Student: The target is the ubiquinone biosynthesis accessory factor UbiT.

Target sequence: MLLSSPRTLLPKLPLTLVKPVRHMPFGLQSLVLKRVLKAAFKSALDQGDMDFLKQRWLKIEISDADINWFFSCGPRNEILMQKDAQTDVCIRGSLRSFILLAAQKEDPDTLFFQRDLVIEGDTDLGLEIKNLMDSLDLDDLPPELLFAVRSAAEYVTVFS

Starting binder: NEEREEEEIVIRLLTDTFIKYGKNDPEFAASHAIIVAVIIRLYSPDFKERYLRVFRREYRKSLRQ

The predicted pose of the binder on its target:
Amino acid sequence: MLLSSPRTLLPKLPLTLVKPVRHMPFGLQSLVLKRVLKAAFKSALDQGDMDFLKQRWLKIEISDADINWFFSCGPRNEILMQKDAQTDVCIRGSLRSFILLAAQKEDPDTLFFQRDLVIEGDTDLGLEIKNLMDSLDLDDLPPELLFAVRSAAEYVTVFS
Amino acid sequence: NEEREEEEIVIRLLTDTFIKYGKNDPEFAASHAIIVAVIIRLYSPDFKERYLRVFRREYRKSLRQ
């Protein structure tokens, strides 16, 4: 049983890793992703720093992975996710761009200035989301999640 | 308890996804395993053991069909 050489697979690994995500039922995606985001934004949720998203919907579009996620914030400061929603603001980009953003390997201002990430819709809401991402403290992540995010960022930096 | 019920749903969906897409696709199977390894760390300490028990049972069953 022959597999592709590791060298031919290395540039494609980030998109290959999302292959199972695209096939997972929305319920699975929602349960897991809300738990990840609750951990990542625990301080922000506790301090009311995500109140601007209440009753508003953010679309995250990862164009090369064909992933569209819709997020909001609920009245008990919980992350809400739906399969589809009326969108108040959309942030669009490649998987690479979102990995660099999440790992803080690139300044959000740089990613948006270079059009690696694009904001569409309510510009004031887009600015609030950018400022939230600027304030993210990676030390709040569970160690295993932090390792995964850093490893992905190192990988996409090497093979860009 | 709600967290325990969530864990059972996640275990079943992870297992079913592998059986549907991963049995004959080694790249998918490898990627799925890496994703499971991350997910295991998000849930209770016994999640891994419970997942592996369900996964082994369902995978074996799927080979007989």
């Amino acid at each position: 049983m022959l597999l592709s050489s590791p060298r031919t697979l290395l540039p494609k690994l980030p998109l290959t890793l999302v292959k199972p995500v695209r096939h997972m039922p929305f319920g699975l995606q929602s349960l897991v992703l809300k738990r990840v985001l609750k951990a990542a934004f625990k301080s922000a949720l506790d301090q009311g720093d995500m109140d601007f998203l209440k009753q508003r919907w953010l679309k995250i579009e990862i164009s090369d992975a064909d992933i569209n996620w819709f997020f909001s914030c609920g009245p008990r400061n919980e992350i809400l996710m739906q399969k589809d929603a009326q969108t108040d603001v959309c942030i669009r980009g490649s998987l690479r761009s979102f990995i660099l953003l999440a790992a803080q390997k690139e300044d959000p201002d740089t990613l948006f200035f270079q059009r690696d990430l694009v904001i569409e819709g309510d510009t004031d809401l887009g600015l609030e989301i950018k400022n939230l991402m600027d304030s993210l403290d990676l030390d709040d992540l569970p160690p295993e999640l932090l390792f995964a995010v850093r490893s992905a960022a190192e990988y996409v930096t090497v093979f860009s | 308890n709600e967290e325990r019920e969530e864990e059972e749903i996640v275990i079943r969906l992870l297992t079913d996804t592998f059986i549907k897409y991963g049995k004959n696709d080694p790249e998918f199977a490898a990627s799925h395993a890496i994703i499971v390894a991350v997910i295991i760390r998000l849930y209770s300490p016994d999640f891994k053991e419970r997942y592996l028990r369900v996964f082994r049972r369902e995978y074996r069953k799927s080979l007989r069909q």

Tutor: All structures and binding effects discussed here come from computation, not measurement.

Student: The first round is p.Glu3Asp, in the binder's first helix, where Glu3 forms a salt bridge with the target's Arg35. What happens?

Tutor: Predicted binding is essentially unchanged, so the starting design remains the incumbent. The shorter Asp hardly reaches Arg35, which suggests this bridge contributes little.

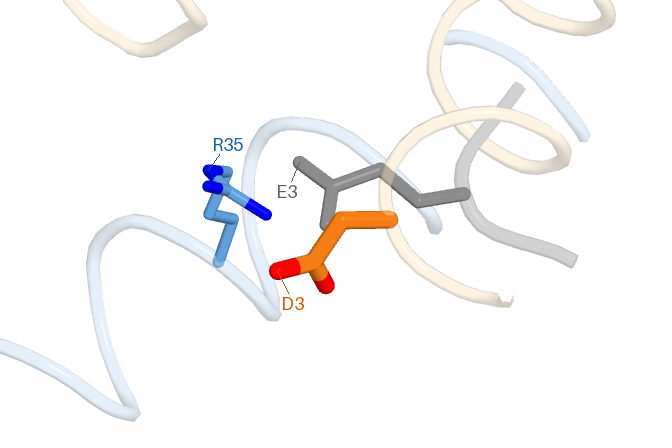
Binder mutation p.Glu3Asp beside target Arg35, with the old side chain gray, the new one orange and target residues blue. In every panel, a dashed line is a polar contact in that particular model; the text counts only contacts that most of the models share.

Student: What about p.Glu2Pro? The binder's Glu2 has no lasting contact with the target.

Tutor: The calculation is indifferent, and Glu2 stays. Proline makes no steady contact either, and is probably tolerated because a helix's first turn needs no backbone NH for its own hydrogen bonds.

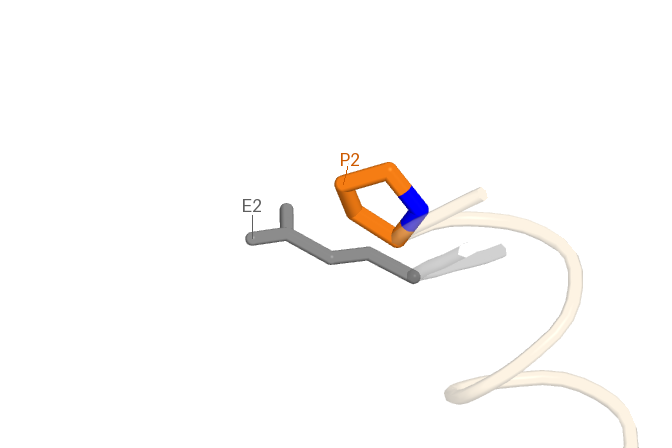
The p.Glu2Pro site, with no target residue near enough to draw.

Student: Next come p.Glu27Met, p.Ile34Met, p.Ile39Val and p.Leu42Lys, in the second helix. Glu27 grazes target Thr16, Ile34 rests on Leu17, and Ile39 on Val32. Leu42 touches Val36 and makes a backbone hydrogen bond to Arg35.

Tutor: Predicted affinity falls sharply, and the set is dropped. No reliable binding pose emerges. Placing charged lysine against greasy Val36 may hurt, but the four mutations can't be separated.

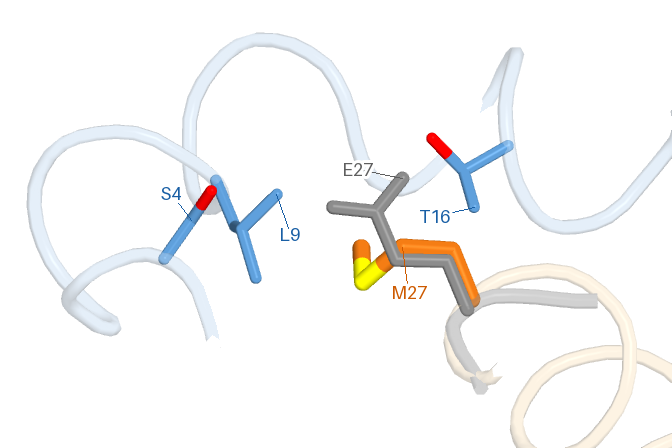
Mutation p.Glu27Met, overlaid on the incumbent's pose, near target Ser4, Leu9 and Thr16.

Student: And p.Glu6Asp? In the first helix, Glu6 lies against the target's Leu31 and pairs with its Arg35.

Tutor: Predicted affinity holds level, so Glu6 remains. Asp keeps the Leu31 contact without the salt bridge. Apparently either bridge to Arg35 can be spared on its own.

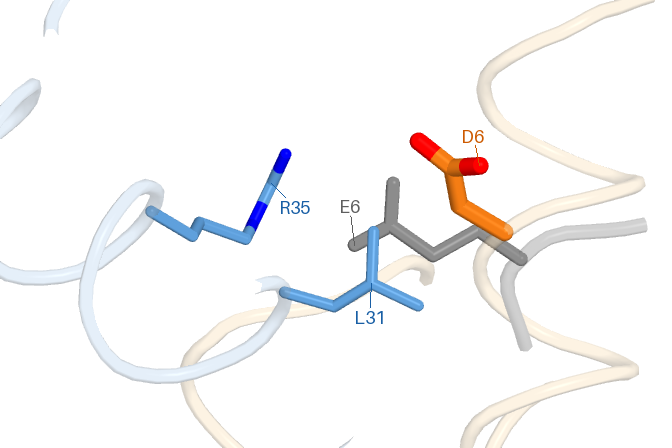
Mutation p.Glu6Asp with target Leu31 and Arg35.

Student: Further along that helix, Leu13 touches the target's Leu28. What does p.Leu13Gln do?

Tutor: It is predicted to strengthen binding, and becomes the incumbent. Glutamine still touches Leu28, adds Pro25 and hydrogen-bonds to Leu28's backbone. The wider contact or the new bond could account for the gain.

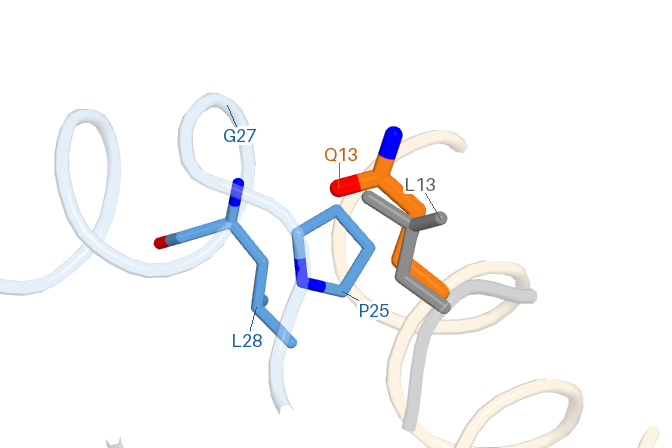
Mutation p.Leu13Gln with target Pro25, Gly27 and Leu28.

Student: In the second helix, Val38 only brushes the target's Leu145 and Ala148. How does p.Val38Leu fare?

Tutor: This design is predicted to bind more tightly, so Leu38 joins Gln13 in the incumbent. Leucine settles against both residues, its extra carbon probably closing a gap between nonpolar surfaces.

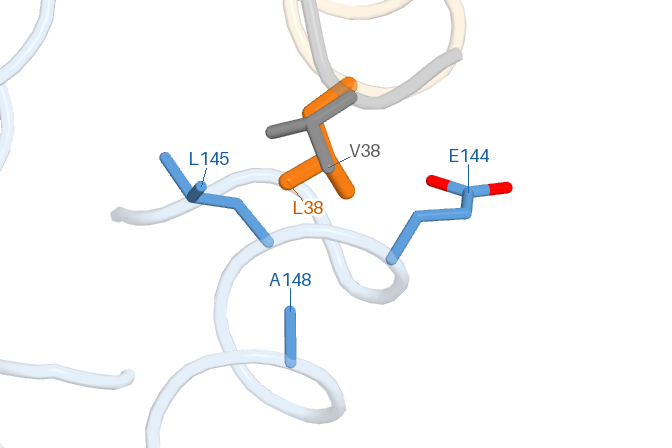
Mutation p.Val38Leu with target Glu144, Leu145 and Ala148.

Student: Then p.Phe28Tyr, also in the second helix. The binder's Phe28 sits on target Pro20 and His23.

Tutor: The calculation strongly disfavors it, and Phe28 stays. Tyrosine keeps both partners, and binder Thr17 even gains His23, so the contacts don't explain the drop. The hydroxyl might shed water without finding a replacement partner.

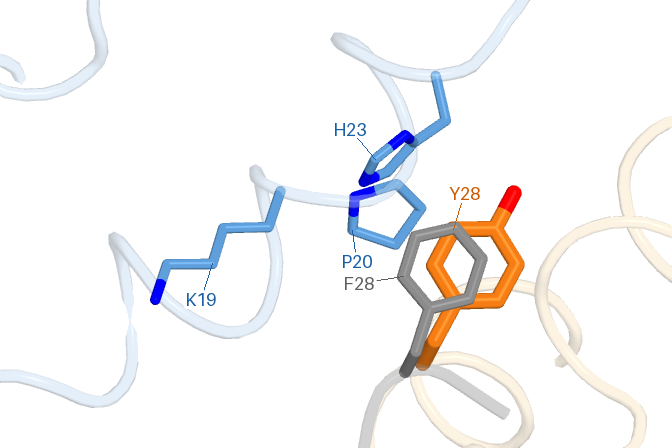
Mutation p.Phe28Tyr with target Lys19, Pro20 and His23.

Student: What of p.Leu38Tyr, replacing the leucine that meets target Leu145 and Ala148?

Tutor: It is predicted to weaken binding, so leucine is retained. Tyrosine touches Ala148 but loses Leu145. Valine seems too short here, and a rigid ring the wrong shape.

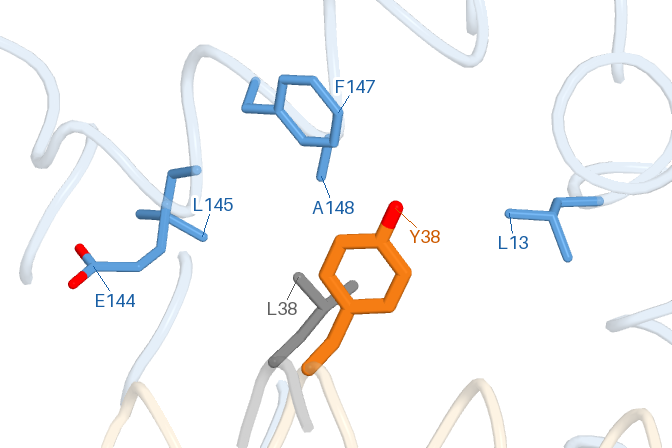
Mutation p.Leu38Tyr with target Leu13, Glu144, Leu145, Phe147 and Ala148.

Student: Now p.Gln13Ile, p.Ser31Ile, p.Ile35Met and p.Arg41Glu. Gln13 holds target Pro25 and Leu28. Ser31 hydrogen-bonds to Thr16's backbone and touches Leu17 and Pro20. Ile35 covers Pro20 and Met24, and Arg41 forms a salt bridge with Glu144.

Tutor: The variant is predicted to bind far more weakly and is set aside. It has no trustworthy pose. Glu41 could repel the target's Glu144, though any of the four may be responsible.

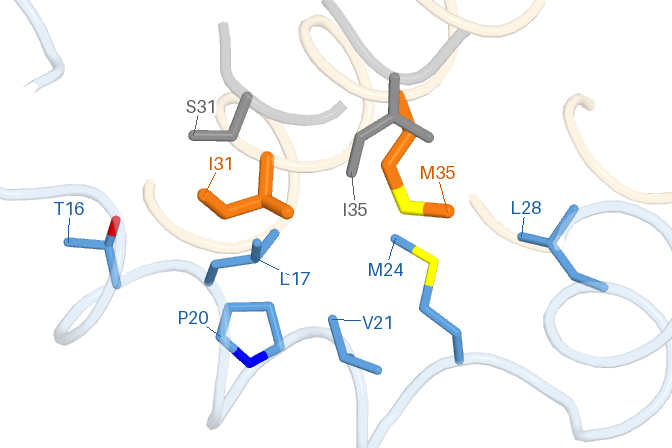
Mutations p.Ser31Ile and p.Ile35Met with target Thr16, Leu17, Pro20, Val21, Met24 and Leu28.

Student: How about p.Leu14Gly, p.Glu27Asn, p.Leu38Asn and p.Ile39Lys? Leu14 contacts target Leu28, Glu27 now rests on Thr16, Leu38 meets Leu145 and Ala148, and Ile39 touches Val32.

Tutor: Predicted affinity plunges, leaving the incumbent in place. The model can't position this binder with confidence. Three hydrophobic side chains vanish together, and glycine may loosen the first helix, so the damage is plausibly shared.

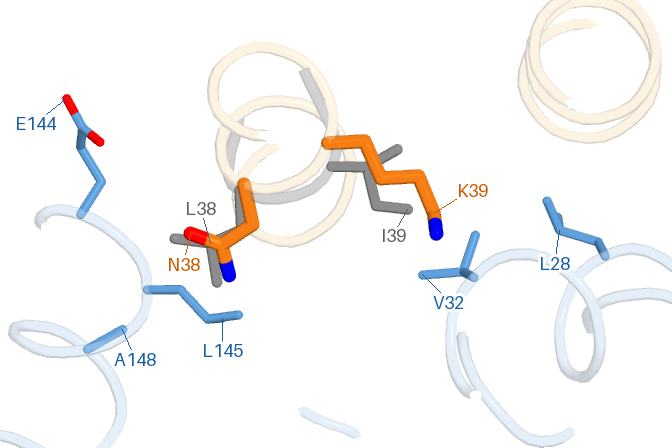
Mutations p.Leu38Asn and p.Ile39Lys, overlaid on the incumbent's pose, with target Leu28, Val32, Glu144, Leu145 and Ala148.

Student: The next round combines p.Gln13Leu, p.His32Phe, p.Val36Ala and p.Ala37Lys. Gln13 has its Pro25 and Leu28 contacts and its hydrogen bond. His32 skims target Pro20 and Met24, while the binder's Val36 and Ala37 touch nothing on the target consistently.

Tutor: The calculation favors the set, and all four enter the incumbent. Phe32 lies against Pro20 and Met24, Leu13 keeps Pro25 and Leu28, and Ala36 and Lys37 stay clear of the target. Binder Ile35 gains Val21 and Ile39 gains Met24, while Glu27 leaves Thr16 and Ser31 leaves Leu17. Better hydrophobic coverage around Met24 is a plausible cause, but no single mutation can take the credit. Glutamine's hydrogen bond appears dispensable in this combination.

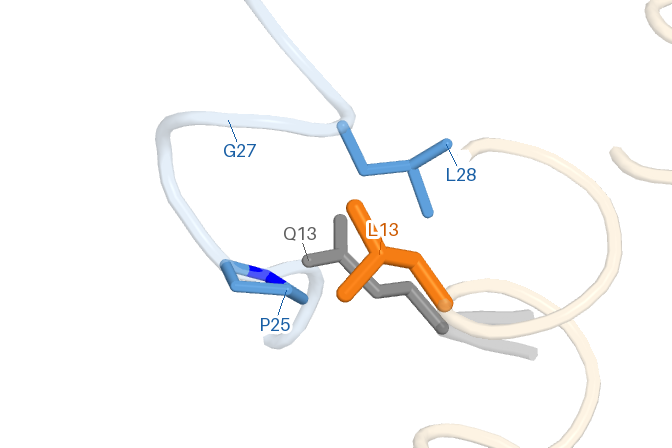
Mutation p.Gln13Leu with target Pro25, Gly27 and Leu28.

Student: What about p.Phe28Asp, p.Ser31Phe, p.Phe32Leu and p.Arg41Val? Phe28 spans target Lys19, Pro20 and His23. Ser31 touches Pro20, Phe32 covers Pro20 and Met24, and Arg41 pairs with Glu144.

Tutor: Together they are predicted to weaken binding, and none is kept. Asp28 forms a salt bridge with Lys19 and a hydrogen bond to His23, and Phe31 reaches Leu9, Thr16, Leu17 and Pro20. Val41 touches Pro142 and Glu144 but can't pair charges. Meanwhile Leu32 misses Met24, binder Ile35 loses Val21 and Met24, and Leu38 loses Leu145. The new contacts apparently fail to repay those losses.

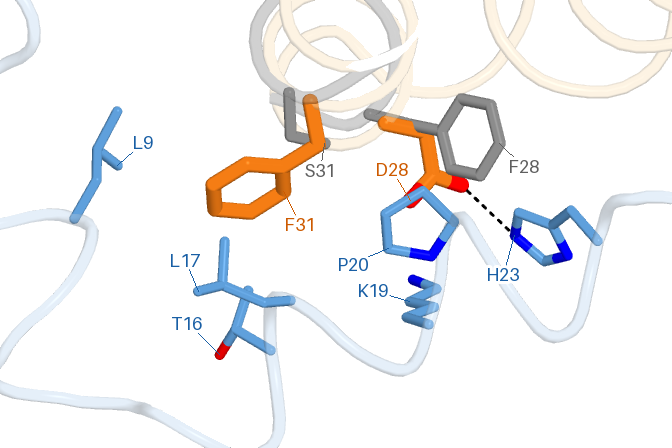
Mutations p.Ser31Phe and p.Phe28Asp with target Leu9, Thr16, Leu17, Lys19, Pro20 and His23.

Student: Then come p.Glu3Trp, p.Leu13Ala, p.Ser31Met and p.Phe32Tyr. Glu3 bridges to target Arg35, Leu13 touches Pro25 and Leu28, Ser31 meets Pro20, and Phe32 meets Pro20 and Met24.

Tutor: Predicted binding is much weaker, so the incumbent stands. Trp3 finds no stable partner, and Ala13 retains only Leu28. Met31 spreads over Thr16, Leu17 and Pro20, but Tyr32 scarcely reaches Pro20 or Met24, and binder Ile35 slips off Met24. Thinner packing around Met24 and Pro25 may be the cost.

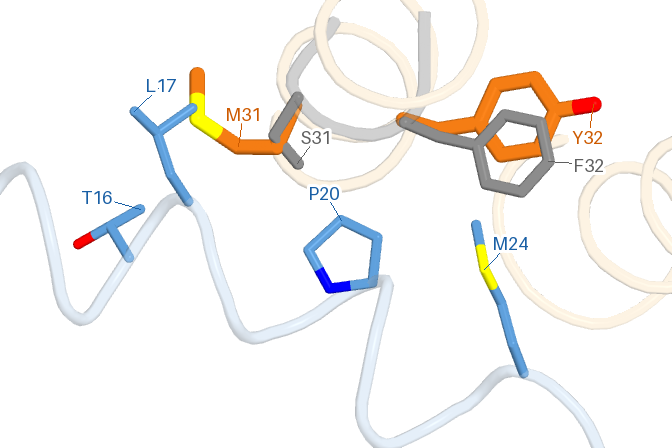
Mutations p.Ser31Met and p.Phe32Tyr with target Thr16, Leu17, Pro20 and Met24.

Student: And p.Glu3Pro, p.Phe32Met, p.Leu38Val and p.Tyr43Phe? Glu3 and Phe32 have those same partners. Leu38 lies along target Glu144, Leu145 and Ala148, and Tyr43, in the loop after the second helix, leans on Arg35.

Tutor: Predicted affinity falls, and the set is discarded. Met32 and Phe43 preserve their contacts, but Val38 keeps only Leu145. Pro3 is out of contact and Glu6 lets go too, removing both bridges to Arg35. Binder Ile35 also loses Val21, and Ile39 loses Met24. The result fits the earlier preference for leucine at 38 without isolating it.

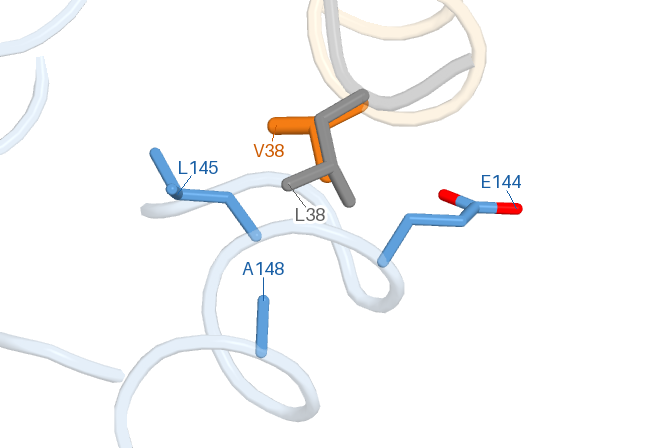
Mutation p.Leu38Val with target Glu144, Leu145 and Ala148.

Student: What does p.Leu42Phe do? At the second helix's end, Leu42 touches target Val36 and Pro142 and makes its backbone hydrogen bond to Arg35.

Tutor: It is disfavored by the calculation, so Leu42 stays. The bond and the Val36 contact survive, and the ring trades Pro142 for Arg35 and Leu145. Farther off, binder Ile35 loses Val21 and Met24 and Phe28 loses Lys19, while Glu27 and Ser31 regain their old partners. The bulk may shift the whole helix.

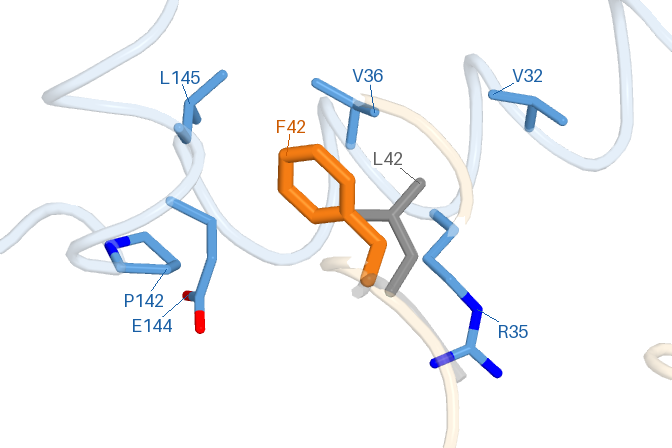
Mutation p.Leu42Phe with target Val32, Arg35, Val36, Pro142, Glu144 and Leu145.

Student: The binder's Ile39 touches target Met24 and Val32. How does p.Ile39Met fare?

Tutor: Predicted affinity drops steeply, and isoleucine remains. Methionine keeps only Val32. Binder Leu42 picks up Arg35, but Val10 loses Leu28, Leu13 loses Pro25 and Ile35 loses Val21. Isoleucine's compact, branched shape probably helps both helices sit closely.

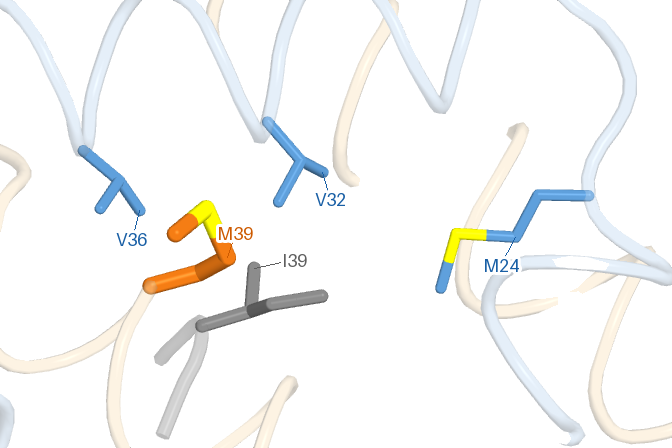
Mutation p.Ile39Met with target Met24, Val32 and Val36.

Student: Next are p.Ile9Leu, p.Val10Ser, p.Arg41His and p.Leu42Tyr. Ile9 touches target Leu31, and Val10 both Leu28 and Leu31. Arg41 pairs with Glu144, and Leu42 meets Arg35, Val36 and Pro142.

Tutor: The calculation heavily disfavors the combination, so nothing carries forward. No dependable pose is found. Polar serine facing two leucines, a lost positive charge and another ring at 42 are all suspects.

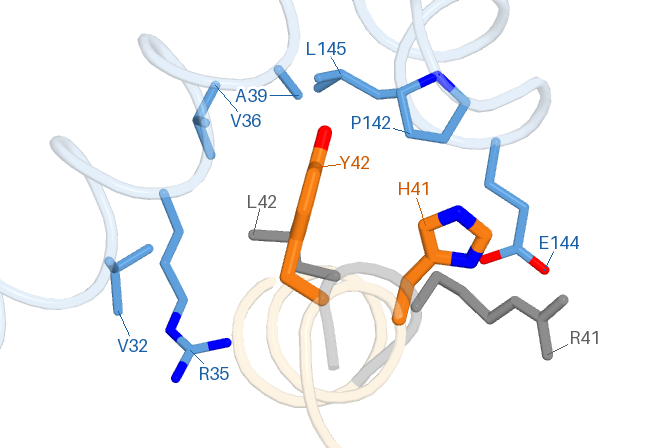
Mutations p.Leu42Tyr and p.Arg41His with target Val32, Arg35, Val36, Ala39, Pro142, Glu144 and Leu145.

Student: What about p.Ile39Trp, at the isoleucine touching target Met24 and Val32?

Tutor: It is predicted to bind far more weakly, and Ile39 is kept. Tryptophan retains both partners and adds Leu28, and binder Glu27 and Ser31 regain Thr16 and Leu17. But Ile35 loses Val21 and Met24, and Phe28 loses Lys19. The ring may displace its neighbors; as with methionine, shape seems to matter more than greasiness.

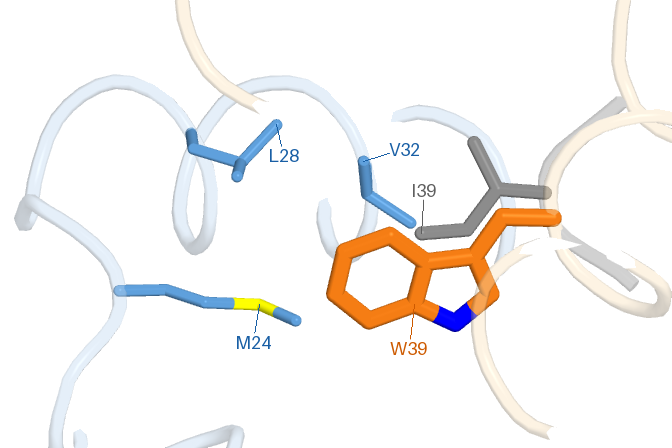
Mutation p.Ile39Trp with target Met24, Leu28 and Val32.

Student: Which design is best overall?

Tutor: The incumbent carrying p.His32Phe, p.Val36Ala, p.Ala37Lys and p.Val38Leu, with Leu13 restored. Its modelled interface is confident, and it is predicted to bind much more tightly than the start.

Final binder: NEEREEEEIVIRLLTDTFIKYGKNDPEFAASFAIIAKLIIRLYSPDFKERYLRVFRREYRKSLRQ

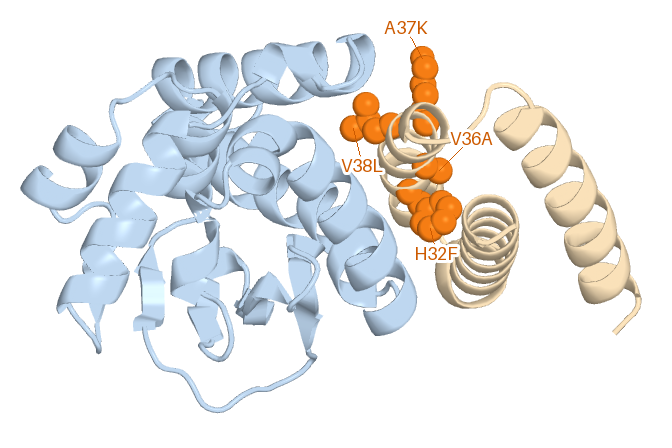
The final complex, with the target pale blue, the binder pale orange and side chains that differ from the start as orange spheres.

Student: So what does this target want from a binder?

Tutor: The predictions favor closely fitted hydrophobic side chains on two helices. In the first, Ile9, Val10, Leu13 and Leu14 cover the target's Leu28 and Leu31, and glutamine also suits position 13. In the second, Phe28, Phe32 and Ile35 cover the target's surface from Lys19 to Met24. Single mutations support phenylalanine at 28, branched isoleucine at 39 against Met24 and Val32, leucine at 38 against Leu145 and Ala148, and leucine at 42 against Val36 and Pro142.

Among charged contacts, either binder Glu3 or Glu6 can give up its bridge to Arg35 at little predicted cost. Arg41's pairing with target Glu144 looks worth keeping, though it is only ever changed alongside other residues.

The calculations disfavor tyrosine at 28 or 38, phenylalanine at 42, and methionine or tryptophan at 39. Above all, they argue against bulk that gains a local contact while loosening the packing on the target's Val21 and Met24.